The target was ferrous iron transport protein A from Leptospira.

Target sequence: MSKEFFVLSELPKDARGEIIEMKRESISDSFITELLELGLFPGANFKVLDKIESLGKMIVLTNGTKIGLRLLDCRFISVKVLEVDHS

Starting nanobody, numbered sequentially: DVQLVESGGGLVQAGGSLRVSCAASGRTSILSIMGWFRQAPGKEREFVAAINRNSGSTYYADSVKGRFTISRDSAKNTVYLQMNSLKPEDTAVYYCAAMTMDDDEGLPHEELYLYWGQGTQVTVSS

Predicted structure:
């Protein structure tokens, strides 16, 4: 697989990545503003702490802060997976 | 980093009133919903009330509707729970909790609240 770009909702627990863009045609301006205030902006690094599929949520860590997101919205956030040391 | 500190718990007679407070400090701009859960001895922690800091909308568990009022003071990053017509079954540790995203459907689900206070004891005697 040479795929380097994903949407955030595709990533598993413990994955690390970088925000590339938000697909503005698919999400509201108010939601984009909210993401930026939470520290999820293009260039920001993150780690997936959990996916709670029964509630449709994803928990991410960015810049020392835990943030809850809806999985449905995470489909519109383009990310780059960062290489992770095997462990 | 975000910290939540409750205050105002105590002993009160049934039918009485008490106000508990939750002060948020640190990176509070990331908090969208703040609320209260409670846990009585031997019981699961349960949702009580929440306020959306952005819209001002309030939400209550059925067991407290009409008796409890949640409010905020955004200048001090403080949320209040005014508890009126208290009953012995309201006896519990009351926890302040906060969520980072607006999610009205997630309100009663404690696993979505990522920041928690240490709790304050409320005891209602008959």
């Amino acid at each position: 697989m040479s795929k380097e770009f994903f949407v955030l909702s595709e990533l598993p627990k413990d994955a690390r990545g970088e925000i590339i863009e938000m697909k503005r045609e698919s999400i509201s301006d108010s939601f984009i503003t909210e993401l930026l205030e939470l520290g999820l902006f293009p260039g920001a690094n993150f780690k997936v702490l959990d996916k709670i599929e029964s509630l449709g949520k994803m928990i991410v860590l960015t810049n020392g802060t835990k943030i809850g997101l809806r999985l449905l919205d995470c489909r519109f956030i383009s990310v780059k997976v960062l290489e992770v040391d095997h462990s | 980093d975000v910290q939540l500190v409750e205050s105002g718990g105590g002993l009160v007679q049934a039918g009485g009133s008490l106000r508990v407070s939750c002060a948020a400090s640190g990176r509070t701009s990331i908090l969208s919903i703040m609320g209260w859960f409670r846990q009585a001895p031997g019981k699961e922690r349960e949702f009580v009330a929440a306020i959306n800091r952005n819209s001002g909308s309030t939400y209550y568990a059925d067991s407290v509707k009409g008796r409890f009022t949640i409010s905020r003071d955004s200048a001090k990053n403080t949320v209040y729970l005014q508890m009126n017509s208290l009953k012995p079954e309201d006896t519990a540790v009351y926890y302040c909790a906060a969520m980072t995203m607006d999610d009205d459907e997630g309100l009663p689900h404690e696993e979505l609240y990522l920041y928690w206070g240490q709790g304050t004891q409320v005891t209602v005697s008959s």

All structures and binding effects were predicted by computer rather than measured.

Once the M101Q mutant was adopted, the binder was predicted to bind the target about as before. Met101, in the binder's CDR3 loop, packed against target Gly68 and Leu69. Glutamine, similarly flexible but more polar, did the same. The starting design remained the baseline.

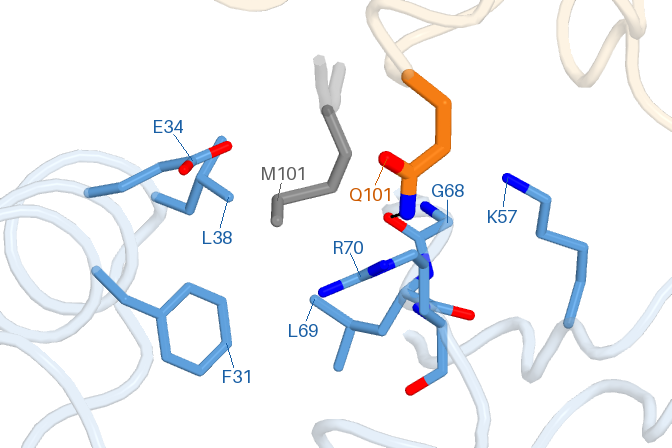
M101Q beside target Gly68 and Leu69, with the old side chain gray, the new one orange and target residues blue. Throughout, dashed lines are the polar contacts of just the one model drawn; the text counts only contacts that most of the models share.

Against the target, T100V+L112T made for a worse predicted binder. In CDR3, Thr100 had hydrogen-bonded to the backbone of target Gly68, and Leu112 had rested against target Leu55 and Lys57. Valine lacks a hydroxyl and threonine offers less nonpolar surface, so either replacement could have been responsible. The mutant could not be placed reliably and was dropped.

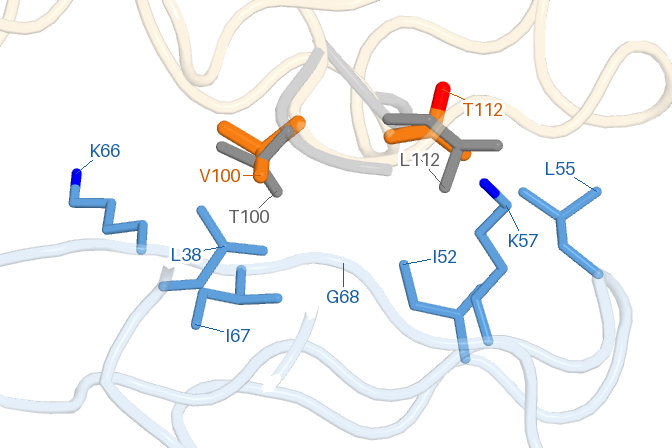
T100V+L112T with target Leu55, Lys57 and Gly68.

Here is what I30W+D103L did to this binder: it lowered predicted affinity. Ile30 in CDR1 had touched target Leu38, while Asp103 in CDR3 had formed a salt bridge with target Lys57. With no dependable model of the complex, the added bulk and the lost charge were both plausible causes. Neither replacement was kept.

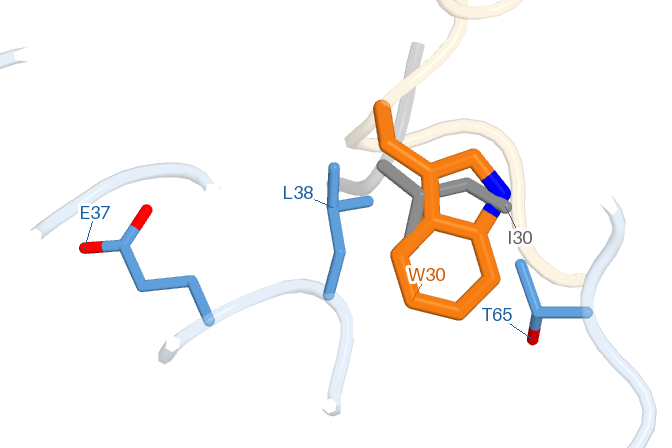
I30W with target Glu37, Leu38 and Thr65.

The computed outcome of Y115W was no real change in binding. Tyr115 in CDR3 had hydrogen-bonded to the backbone of target Lys66, whereas tryptophan only grazed that residue. The bond appeared dispensable here, but tyrosine stayed.

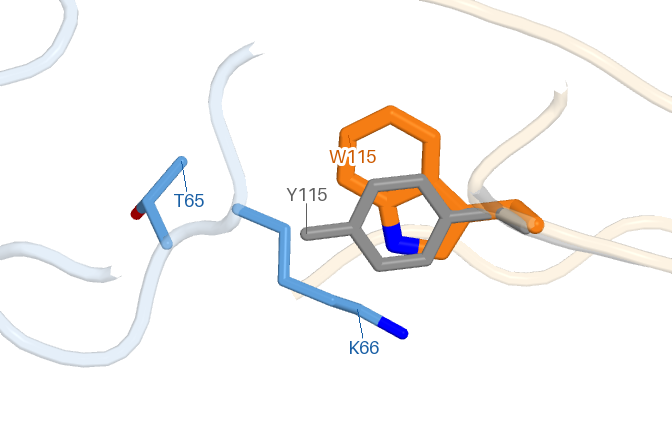
Y115W with target Thr65 and Lys66.

When the binder took on I30P, the result was essentially no change in predicted binding. Proline, compact and nonpolar, preserved the contact with Leu38 on a target helix. The baseline kept isoleucine.

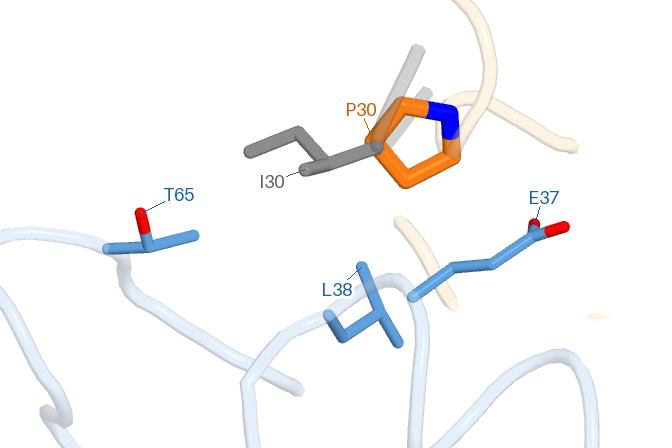
I30P with target Glu37, Leu38 and Thr65.

Once L112Q was made, the modelled interaction was undermined. Leucine had packed against target Leu55 and Lys57, but with glutamine the binder's position became uncertain. A polar amide probably suited neither that leucine nor the hydrocarbon stem of the lysine. Leu112 was retained.

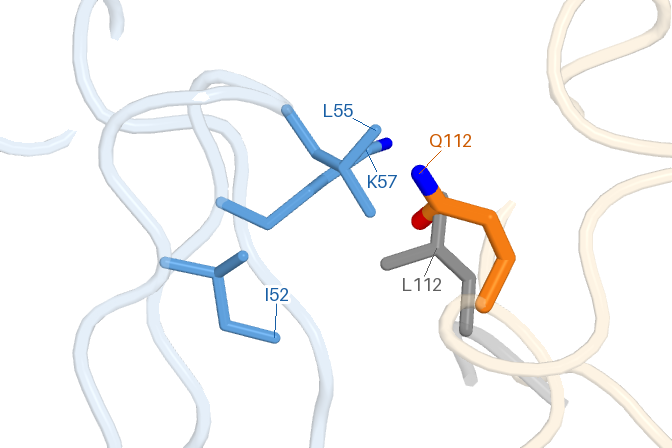
L112Q with target Ile52, Leu55 and Lys57.

With H109L adopted, the binder was expected to hold the target much as before. Histidine and leucine at this CDR3 position both leaned on target Leu55, and binder Tyr115 gained packing against target Lys66. Extra hydrophobicity brought no evident benefit, so the baseline stood.

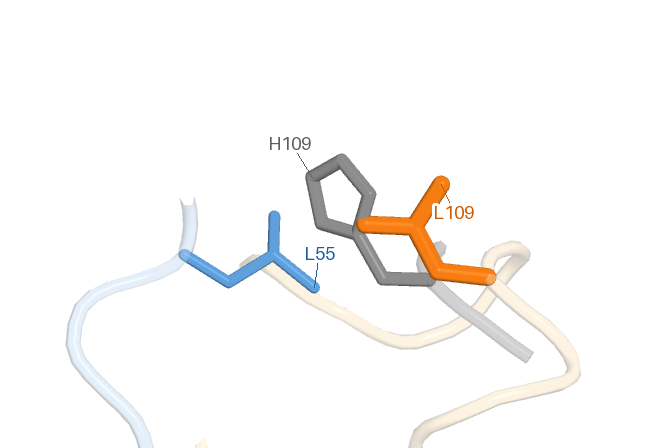
H109L with target Leu55.

Against the target, M101L made for a far better predicted binder. Leucine kept methionine's contacts with target Gly68 and Leu69 and also reached target Lys57, while binder Tyr115 settled against target Lys66. A branched, less flexible side chain may have filled this space more snugly than methionine or glutamine. This mutant became the baseline.

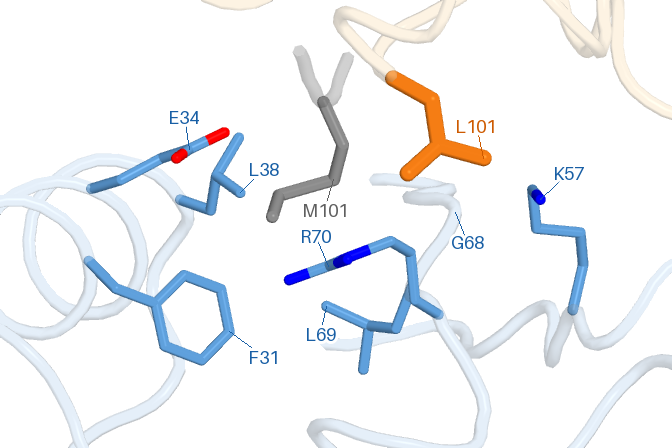
M101L with target Lys57, Gly68 and Leu69.

What I30L+L114A did to this binder was lower its predicted affinity sharply. Leu30 still touched target Leu38. In CDR3, however, Leu114 had covered target Ile59, Lys66 and Ile67, with a backbone hydrogen bond to Lys66, and alanine retained only the Lys66 packing. Binder Thr100 also lost touch with target Ile67. Uncovering those nonpolar strand residues was a likely cause, though neither replacement was tested alone. Both were discarded.

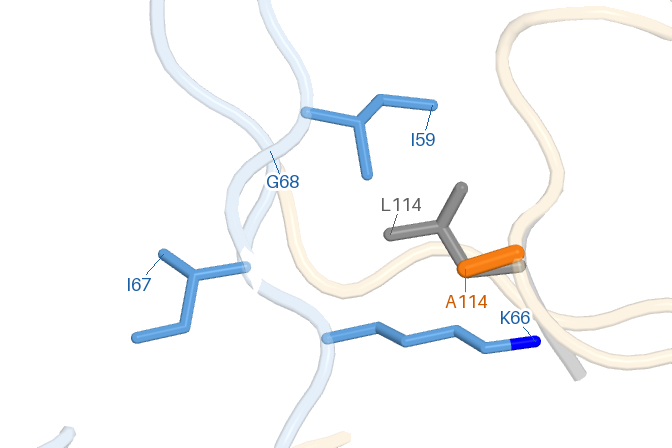
L114A with target Ile59, Lys66 and Ile67.

The outcome of I30V was a predicted loss of binding. Valine kept isoleucine's contact with target Leu38 and even added target Thr65, so the contacts did not explain the decline. Nor was size an obvious answer, since proline had been tolerated. Ile30 stayed.

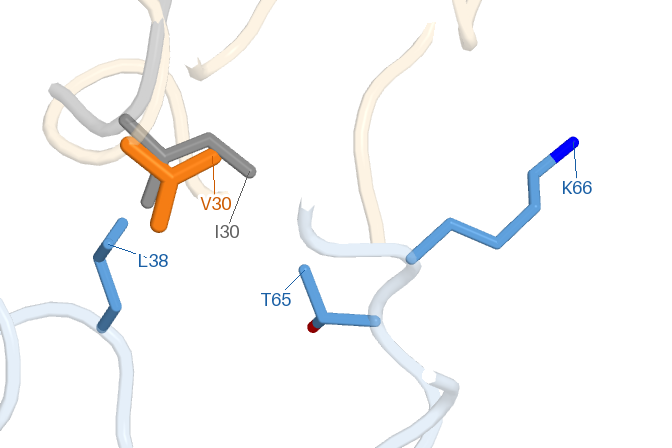
I30V with target Leu38 and Thr65.

When the binder took on T100N+L101F, the result was weaker computed binding. Asn100 preserved the hydrogen bond to target Gly68 but packed against that glycine instead of target Ile67. Phe101 met the same residues as leucine, and binder Leu114 lost its backbone bond to target Lys66. Either new shape might have shifted the loop, and the baseline was unchanged.

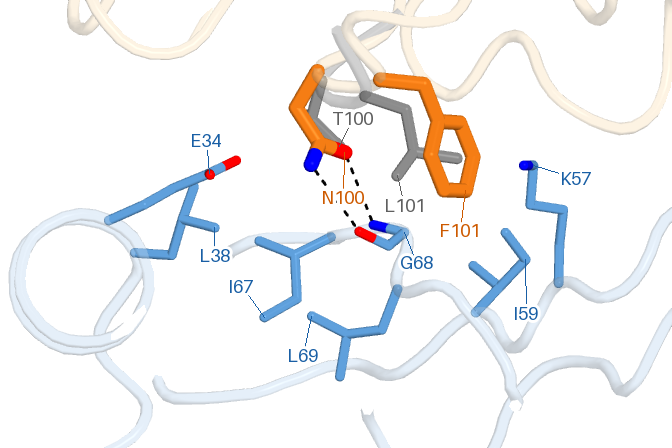
T100N+L101F with target Lys57, Ile67, Gly68 and Leu69.

Once L112G+Y115V was made, the predicted interaction was severely undermined. Glycine removed the side chain that had covered target Leu55 and Lys57, and valine could not supply tyrosine's hydroxyl near target Lys66. No convincing complex emerged. The result agreed with the earlier sensitivity of position 112, although valine may have contributed. The mutant was set aside.

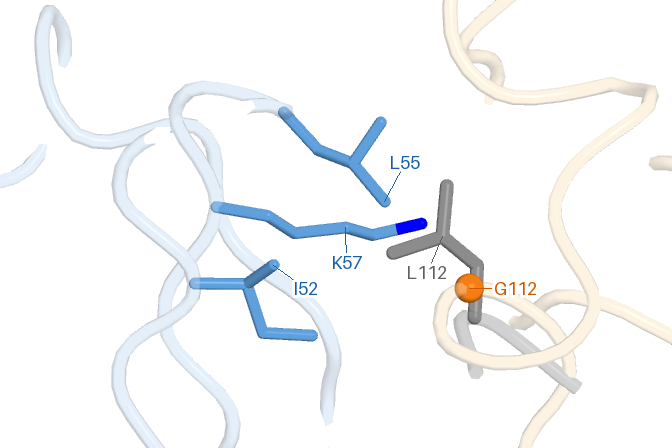
L112G with target Ile52, Leu55 and Lys57.

Once D103Y was adopted, the binder was predicted to bind far more loosely, and its placement became unreliable. Aspartate had paired with target Lys57, and tyrosine substituted a large neutral ring. A small acid probably suited this positively charged area better. Asp103 remained.

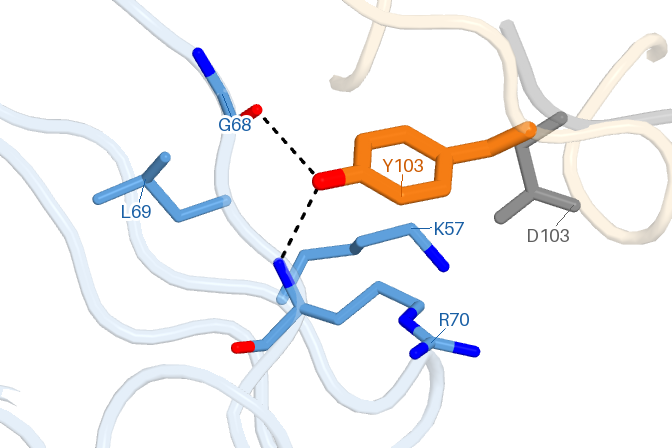
D103Y with target Lys57 and Arg70.

Against the target, D103E+L112S made for a much worse predicted binder, again without a trustworthy arrangement. Glutamate preserved the charge that had paired with target Lys57 but lengthened the side chain, while serine removed most of the nonpolar surface facing target Leu55 and Lys57. Since changing Leu112 alone had already hurt, glutamate's own effect stayed unknown. Neither was carried forward.

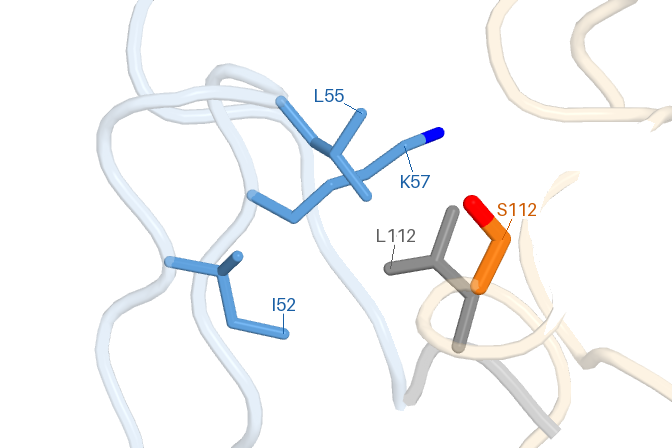
L112S with target Ile52, Leu55 and Lys57.

Here is what S29D+S32K did to the binder: it raised predicted affinity. Neither CDR1 serine had made lasting contact with the target. Asp29 made none either, and Lys32 merely brushed target Glu34. Elsewhere, binder Asp103 gained packing against target Lys57, while binder Arg27 lost its hydrogen bond to target Thr65. Charge attraction or a loop adjustment might have helped, but the contacts offered no clear explanation. The pair entered the baseline.

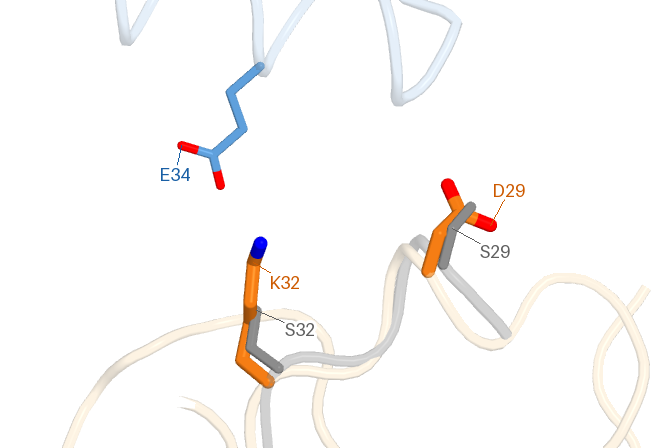
S29D+S32K with target Glu34.

The outcome of G106D+Y115R was little change in modelled binding. Gly106 in CDR3 had made no stable contact, whereas aspartate formed a salt bridge with target Lys57. Binder Asp103 gained a bridge to target Arg70 but stopped packing against Lys57. Arg115 kept tyrosine's hydrogen bond to target Lys66 without its packing, binder Leu114 lost its backbone bond there, and binder Asp29 approached the like-charged target Glu37. Gains and losses may have cancelled, and the baseline stood.

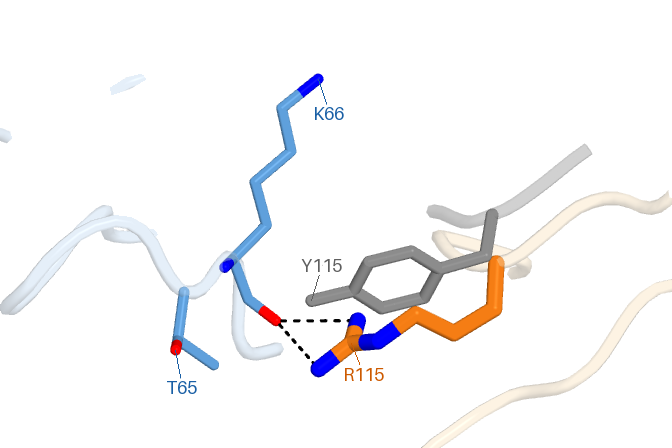
Y115R with target Thr65 and Lys66.

When the binder took on K32L+G106D, the result was an improvement in predicted binding. Leu32 gave up lysine's faint contact with target Glu34 and formed no steady replacement. Asp106 again bridged to target Lys57, while binder Asp103 left that lysine and joined binder Asp102 in pairing with target Arg70. Spreading acids across these basic residues, with Tyr115 retained, plausibly helped, although the effect could not be separated from that of K32L. Both replacements were kept.

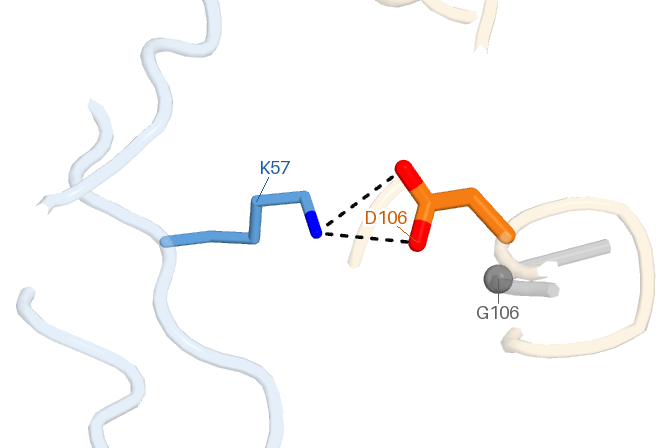
G106D with target Lys57.

This last baseline was the best design overall. It carried S29D+S32L+M101L+G106D, had a confidently modelled interface, and was predicted to bind far better than the starting nanobody.

Final sequence: DVQLVESGGGLVQAGGSLRVSCAASGRTDILLIMGWFRQAPGKEREFVAAINRNSGSTYYADSVKGRFTISRDSAKNTVYLQMNSLKPEDTAVYYCAAMTLDDDEDLPHEELYLYWGQGTQVTVSS

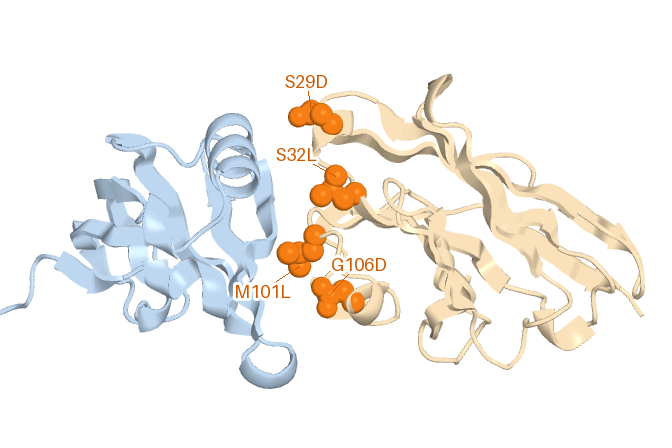
The final complex, with the target pale blue, the binder pale orange and side chains that differ from the start as orange spheres.

The predictions favored a binder whose CDR3 laid leucines across the target's strands and the adjoining helix. Binder Leu101, the clearest single gain, lay against target Lys57 and Gly68 through Arg70. Leu112 covered target Leu55 and Lys57, and Leu114 covered target Ile59, Lys66 and Ile67. Binder Thr100 and Tyr115 added hydrogen bonds to the target backbone at Gly68 and Lys66, though position 115 tolerated tryptophan, just as 109 tolerated leucine. In CDR1, isoleucine or proline at 30 suited target Leu38, while valine did less well.

The predictions also favored acids facing the target's basic side chains, with binder Asp102 and Asp103 at Arg70 and Asp106 at Lys57. They argued against a polar residue at binder position 112 or a bulky neutral one at 103 and, on the less direct evidence of paired replacements, against shrinking Leu112 or Leu114 or replacing Thr100.